# Side-chain swaps in a minibinder for a Yersinia ruckeri Rha family regulator

The target is an Rha family transcriptional regulator from Yersinia ruckeri, possibly a single domain of it. Its site spans several helices and a strand near the N-terminus. The 71-residue binder meets it with one helix and three strands. All structures and binding outcomes here come from computation, not experiment.

Target sequence: MELTTQAMMSSKEIAELTNKRRADVHSDIKNMLHQLYEVDGGNLHHVKNQIVKLHSGVSVSFDNRGYIAEYLLDYEHSECLVTGYDAKRRMAVIKRWRELETIVLEKPHSLLSLEQAKFGLALWVESCEKLNLSHASKLQGLRNLQKAAGLPDLFPDAEPSPTNTKPPAPAPARQPA

Starting binder: DETMTAVFSVPAKMVRFALRMLRKNLRDAVEIEDPERTRFEITLRPDMDSLNGDGKPEYYIIVITYTILDN

Each step makes swaps in the parent sequence, the best binder so far.

## The first strand and the helix's far end

As long as tryptophan in place of Phe8 and arginine in place of Asn25 are included, predicted binding tracks the parent sequence closely. Trp8 keeps the packing on target Leu123, Glu126, Ser127 and Lys130 and adds a hydrogen bond to Ser127. Arg25 still lies against target Trp124 but loses the hydrogen bond to target Asn144. Neither swap is kept.

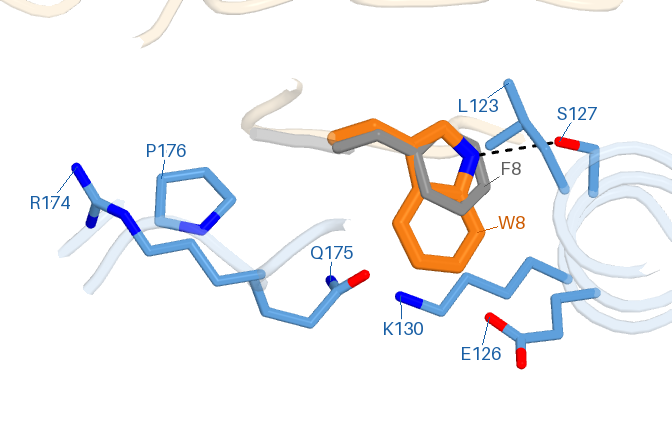
Tryptophan in place of Phe8 near target Leu123, Glu126, Ser127 and Lys130, with the old side chain gray, the new one orange and target residues blue. Each close-up shows one of several predicted models, with close polar atoms joined by dashes; some don't hold up in repeat predictions, and the text doesn't count them.

Aspartate in place of Glu36, with alanine in place of Arg39, appears inconsequential for predicted binding. Arg39 had packed on target Glu2, which alanine hardly reaches, and Asp36 only grazes target Met1. These peripheral side chains probably contribute little, and the parent stays.

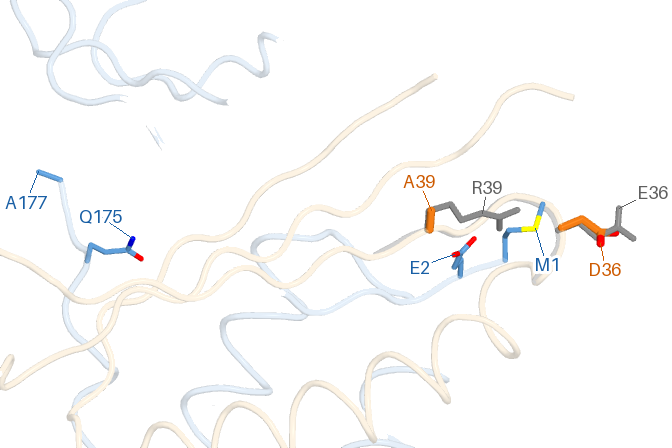
Alanine in place of Arg39 and aspartate in place of Glu36, near target Met1 and Glu2.

Given isoleucine in place of Val10 and serine in place of Val30, predicted binding stays level. The longer Ile10 extends its hydrophobic packing from target Phe119 to Leu123, while Ser30 gives up contact with target Glu2. The pair is not retained.

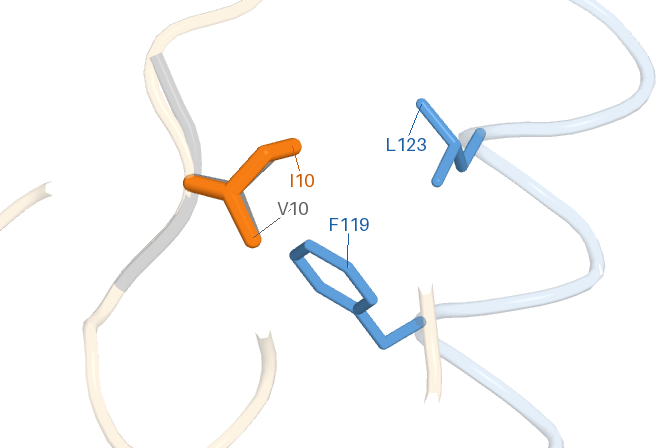
Isoleucine in place of Val10, beside target Phe119 and Leu123.

## The strands and both ends of the helix

With glycine in place of Asp28, alanine in place of Glu36, arginine in place of Phe40 and lysine in place of Arg45, the binder is predicted to bind much like the unchanged parent. Gly28 loses the hydrogen bond to target Asn144. Arg40 touches target Leu3 but lacks Phe40's packing on Leu133 and backbone bonds to Glu2 and Thr4. Lys45 preserves the salt bridge to target Glu70. The losses seem tolerable, but the swaps are dropped.

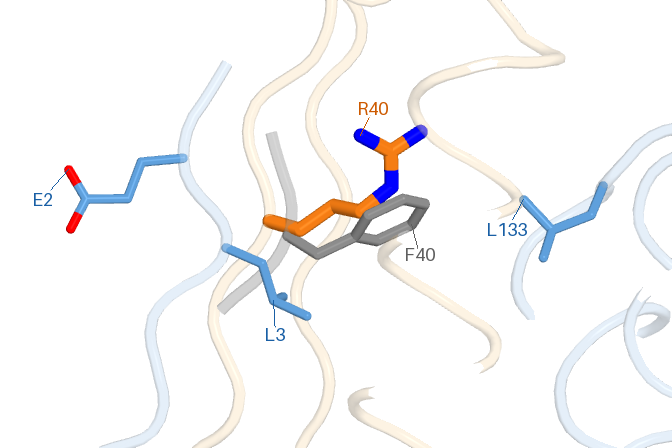
Arginine in place of Phe40, with target Glu2, Leu3 and Leu133.

When it carries tryptophan in place of Phe8, isoleucine in place of Pro11, threonine in place of Ile32 and histidine in place of Thr43, the binder is expected to underperform the parent by far. No reliable bound arrangement emerges. In the parent, Pro11 rests on target Phe119, Ile32 on target Ala136, Ser137 and Gln140, and Thr43 on target Met8. Trp8 was tolerated earlier, so suspicion falls on the other swaps, without singling one out.

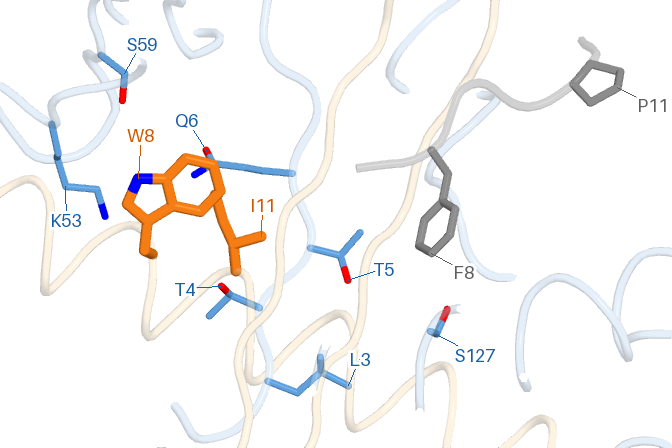
Tryptophan in place of Phe8 and isoleucine in place of Pro11, laid onto the parent's pose, with target Leu3 to Gln6 and Ser127.

Leucine in place of Asn25, alanine in place of Val30, lysine in place of Tyr66 and proline in place of Leu69 appear neutral for predicted binding and are not kept. Leu25 trades the hydrogen bond to target Asn144 for packing that extends to Leu145. Lys66 leaves target Leu133 but bonds to the backbone of Leu131. Positions 30 and 69 have little or no contact.

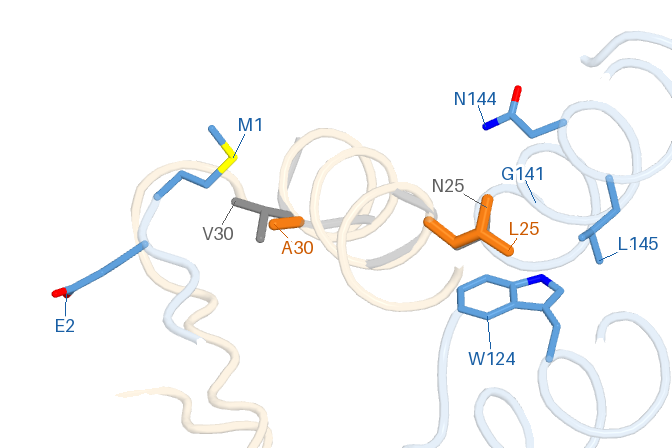
Leucine in place of Asn25 and alanine in place of Val30, with target Glu2, Trp124, Asn144 and Leu145.

Given asparagine in place of Met14, isoleucine in place of Phe17, leucine in place of Glu36 and methionine in place of Arg45, predicted binding drops sharply. The variant cannot be placed on the target with confidence. In the parent, Met14 covers target Phe119, Phe17 contacts target Leu112, Gly120 and Leu145, and Arg45 pairs with target Glu70. A polar residue and a smaller, branched one plausibly suit the hydrophobic patch poorly, though neither is tested alone.

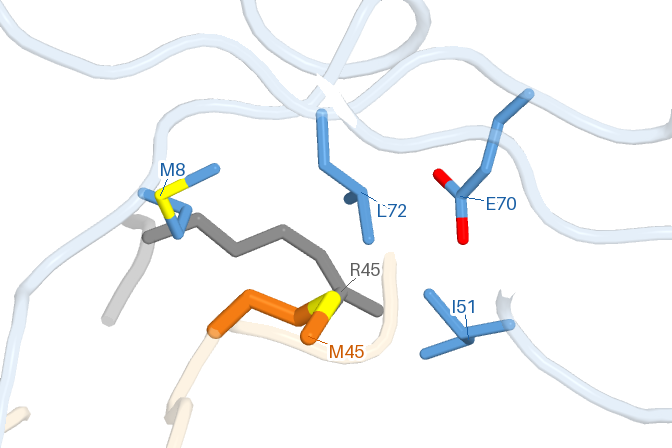
Methionine in place of Arg45, near target Met8, Ile51, Glu70 and Leu72.

With tyrosine in place of Val7, leucine in place of Pro11, glycine in place of Arg16 and histidine in place of Arg23, the binder is predicted to bind far more loosely. Again the model finds no dependable complex. The parent's Arg16 and Arg23 bond to the backbone of target Thr102 and Val104, respectively, and Arg23 pairs with target Glu106. Glycine may also destabilize the helix. This step and the one with Ile11 both remove Pro11, which suggests a role for it without proving one.

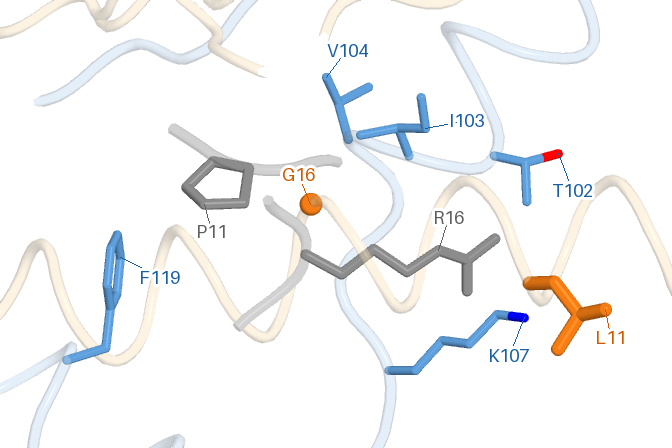
Glycine in place of Arg16 and leucine in place of Pro11, laid onto the parent's pose, with target Thr102 to Val104, Lys107 and Phe119.

## Polar residues and the interface rim

As long as arginine in place of Lys13 and glutamine in place of Lys24 are included, the binder is predicted to outbind the parent. Position 13 still forms a salt bridge with target Glu115, and position 24 still packs on target Asn144, so the contacts do not explain the gain. This variant becomes the parent sequence.

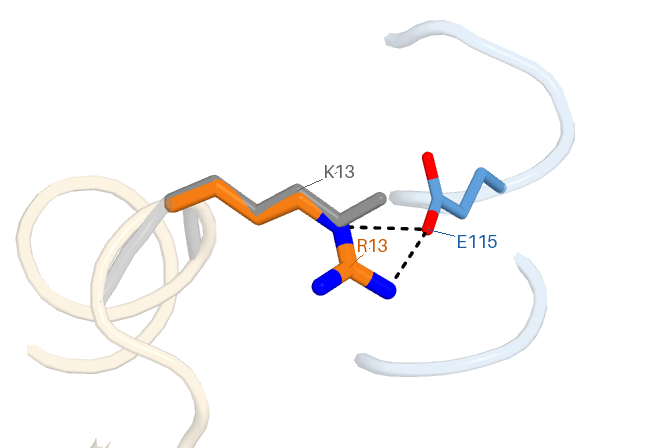
Arginine in place of Lys13, beside target Glu115.

Glutamate in place of Gln24, lysine in place of Arg27, lysine in place of Ile42 and phenylalanine in place of Leu51 appear to leave predicted binding unchanged and are discarded. Lys42 loses packing on target Leu3 and a backbone bond to Thr4, perhaps offset by a hydrogen bond to Thr5 and a salt bridge to Glu106. The other new side chains only brush the target.

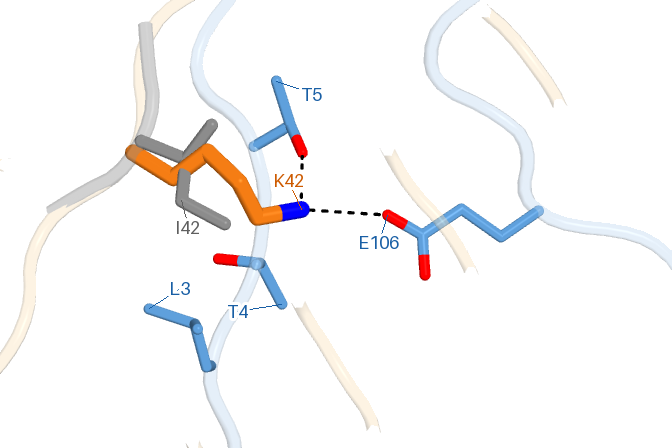
Lysine in place of Ile42, with target Leu3, Thr4, Thr5 and Glu106.

Given leucine in place of Lys56 and lysine in place of Tyr66, predicted binding holds steady, as does the parent. Position 56 stays clear of the target. Lys66 again exchanges packing on target Leu133 for a hydrogen bond to the Leu131 backbone, apparently an even trade.

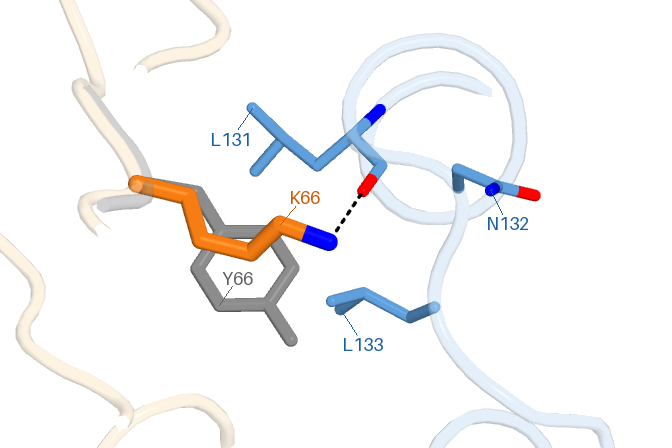
Lysine in place of Tyr66, near target Leu131, Asn132 and Leu133.

With arginine in place of Val30, phenylalanine in place of Glu41, leucine in place of Ile62 and lysine in place of Tyr66, the binder is predicted to bind more tightly. Phe41 packs on target Thr4 and Gln6, which glutamate scarcely reached. Lys66 bonds to target Leu131, now retaining contact with Leu133. Arg30 grazes target Met1, Leu62 makes no steady contact, and binder Phe40 loses its backbone bonds to the target. Since Lys66 brought no gain earlier, the aromatic ring lying on the target strand is a plausible contributor, but it is not isolated. All four swaps enter the parent sequence.

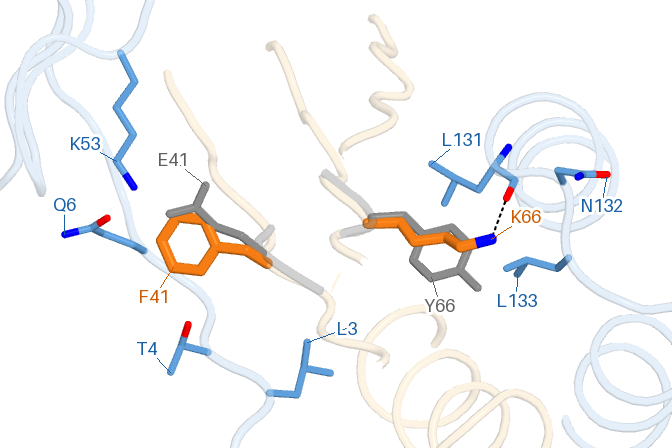
Lysine in place of Tyr66 and phenylalanine in place of Glu41, with target Thr4, Gln6, Leu131 and Leu133.

## The helix face

When it includes leucine in place of each of Met4, Phe17, Ala18 and Glu31, the binder is expected to underperform the parent, which stays. Leu17 touches target His109 and Leu112 but no longer reaches Gln116, Phe119, Gly120 or Leu145. Binder Met21 also loses target Leu123 and Trp124, and Leu4 loses target Asn132. Leu18 gains packing on target Phe119, while Leu31 makes no contact. As with Ile17, the smaller side chain may leave the patch underfilled.

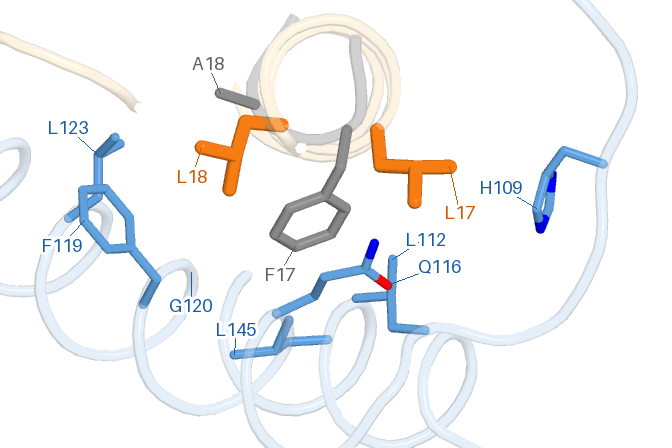
Leucine in place of Phe17 and Ala18, with target His109, Leu112, Phe119, Leu123 and Leu145.

Lysine in place of Arg13, valine in place of Met14, tyrosine in place of Phe41 and arginine in place of Pro57 appear detrimental to predicted binding and are rejected. The short Val14 retains target Phe119 but loses Glu115 and Gln116, and Tyr41 loses target Gln6. Lys13 keeps its salt bridge and Arg57 adds one to target Glu16, while binder Arg45 loses its own. Reduced packing may be responsible, although the step also undoes part of an earlier improvement.

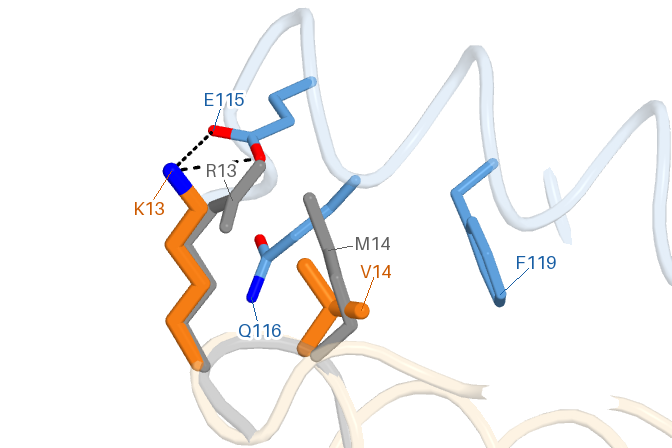
Valine in place of Met14 and lysine in place of Arg13, with target Glu115, Gln116 and Phe119.

Given isoleucine in place of Val15, glutamate in place of Arg23, valine in place of Glu31 and leucine in place of Arg45, predicted binding stays level and the parent stands. Ile15 still packs on target Ile103, and Val31 makes no contact. Glu23 keeps a hydrogen bond to target Thr5 but loses Val104 and Glu106, whose backbones binder Arg20 now engages. Leu45 packs on target Met8 and Leu72 without the Glu70 salt bridge. Neither replaced arginine seems essential, so their removal alone is unlikely to explain the earlier large drops.

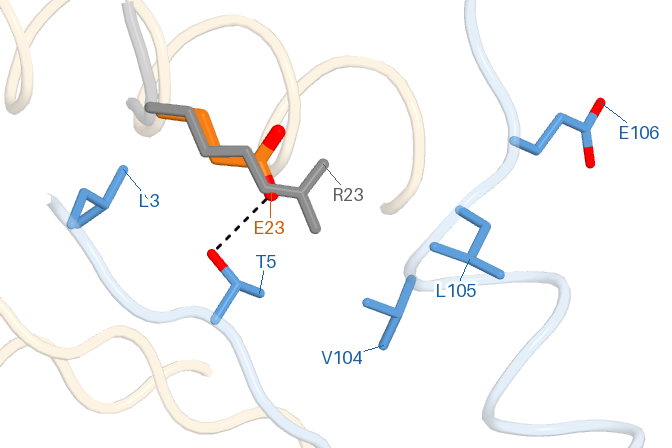
Glutamate in place of Arg23, with target Leu3, Thr5, Val104 and Glu106.

With serine in place of both Met21 and Asp28, the binder is predicted to bind more loosely, and neither swap is kept. Met21 packed against target Gly120, Leu123, Trp124 and Leu145, whereas the small, polar serine just grazes Leu145. Ser28 loses target Gln140 but keeps the hydrogen bond to Asn144. Because even Gly28 was tolerated, lost hydrophobic packing at position 21 is the likelier cause.

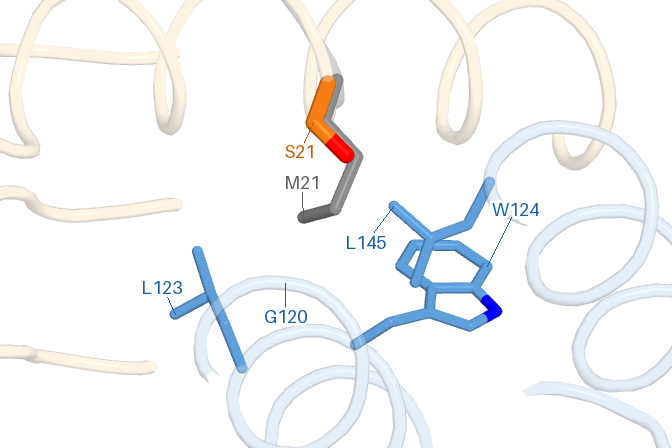
Serine in place of Met21, with target Gly120, Leu123, Trp124 and Leu145.

## The assembled interface

The best design carries Arg13, Gln24, Arg30, Phe41, Leu62 and Lys66. It is predicted to bind better than the starting binder, with a confidently modelled interface.

Final binder: DETMTAVFSVPARMVRFALRMLRQNLRDAREIEDPERTRFFITLRPDMDSLNGDGKPEYYILVITKTILDN

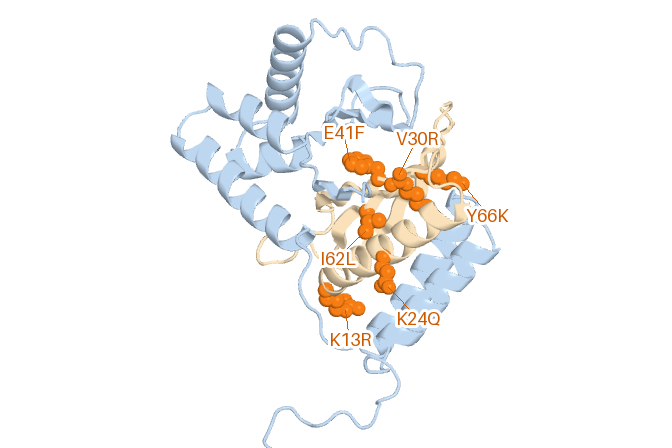
The whole final complex, with the target pale blue, the binder pale orange and side chains that differ from the start as orange spheres.

The predictions favor large hydrophobic side chains at binder positions 14, 17 and 21, here methionine, phenylalanine and methionine, against the target surface around Phe119, Leu123, Trp124 and Leu145. Every variant that shrinks one or makes it polar fares worse, though always alongside other swaps. An aromatic residue at position 8 borders this patch.

The modelled interface also pairs the backbone of binder positions 42 and 44 with the target's N-terminal strand, with Phe41 packed alongside. Arg13 facing target Glu115 and Gln24 beside target Asn144 are favored as a pair. Binder positions 23, 25, 28, 30, 45 and 66 accept varied chemistry, and added salt bridges or hydrogen bonds do not reliably improve predicted binding. The predictions advise caution in replacing Pro11, Arg16 or Ile32, changed only in variants that fare far worse, and above all against small or polar residues on the helix's hydrophobic face.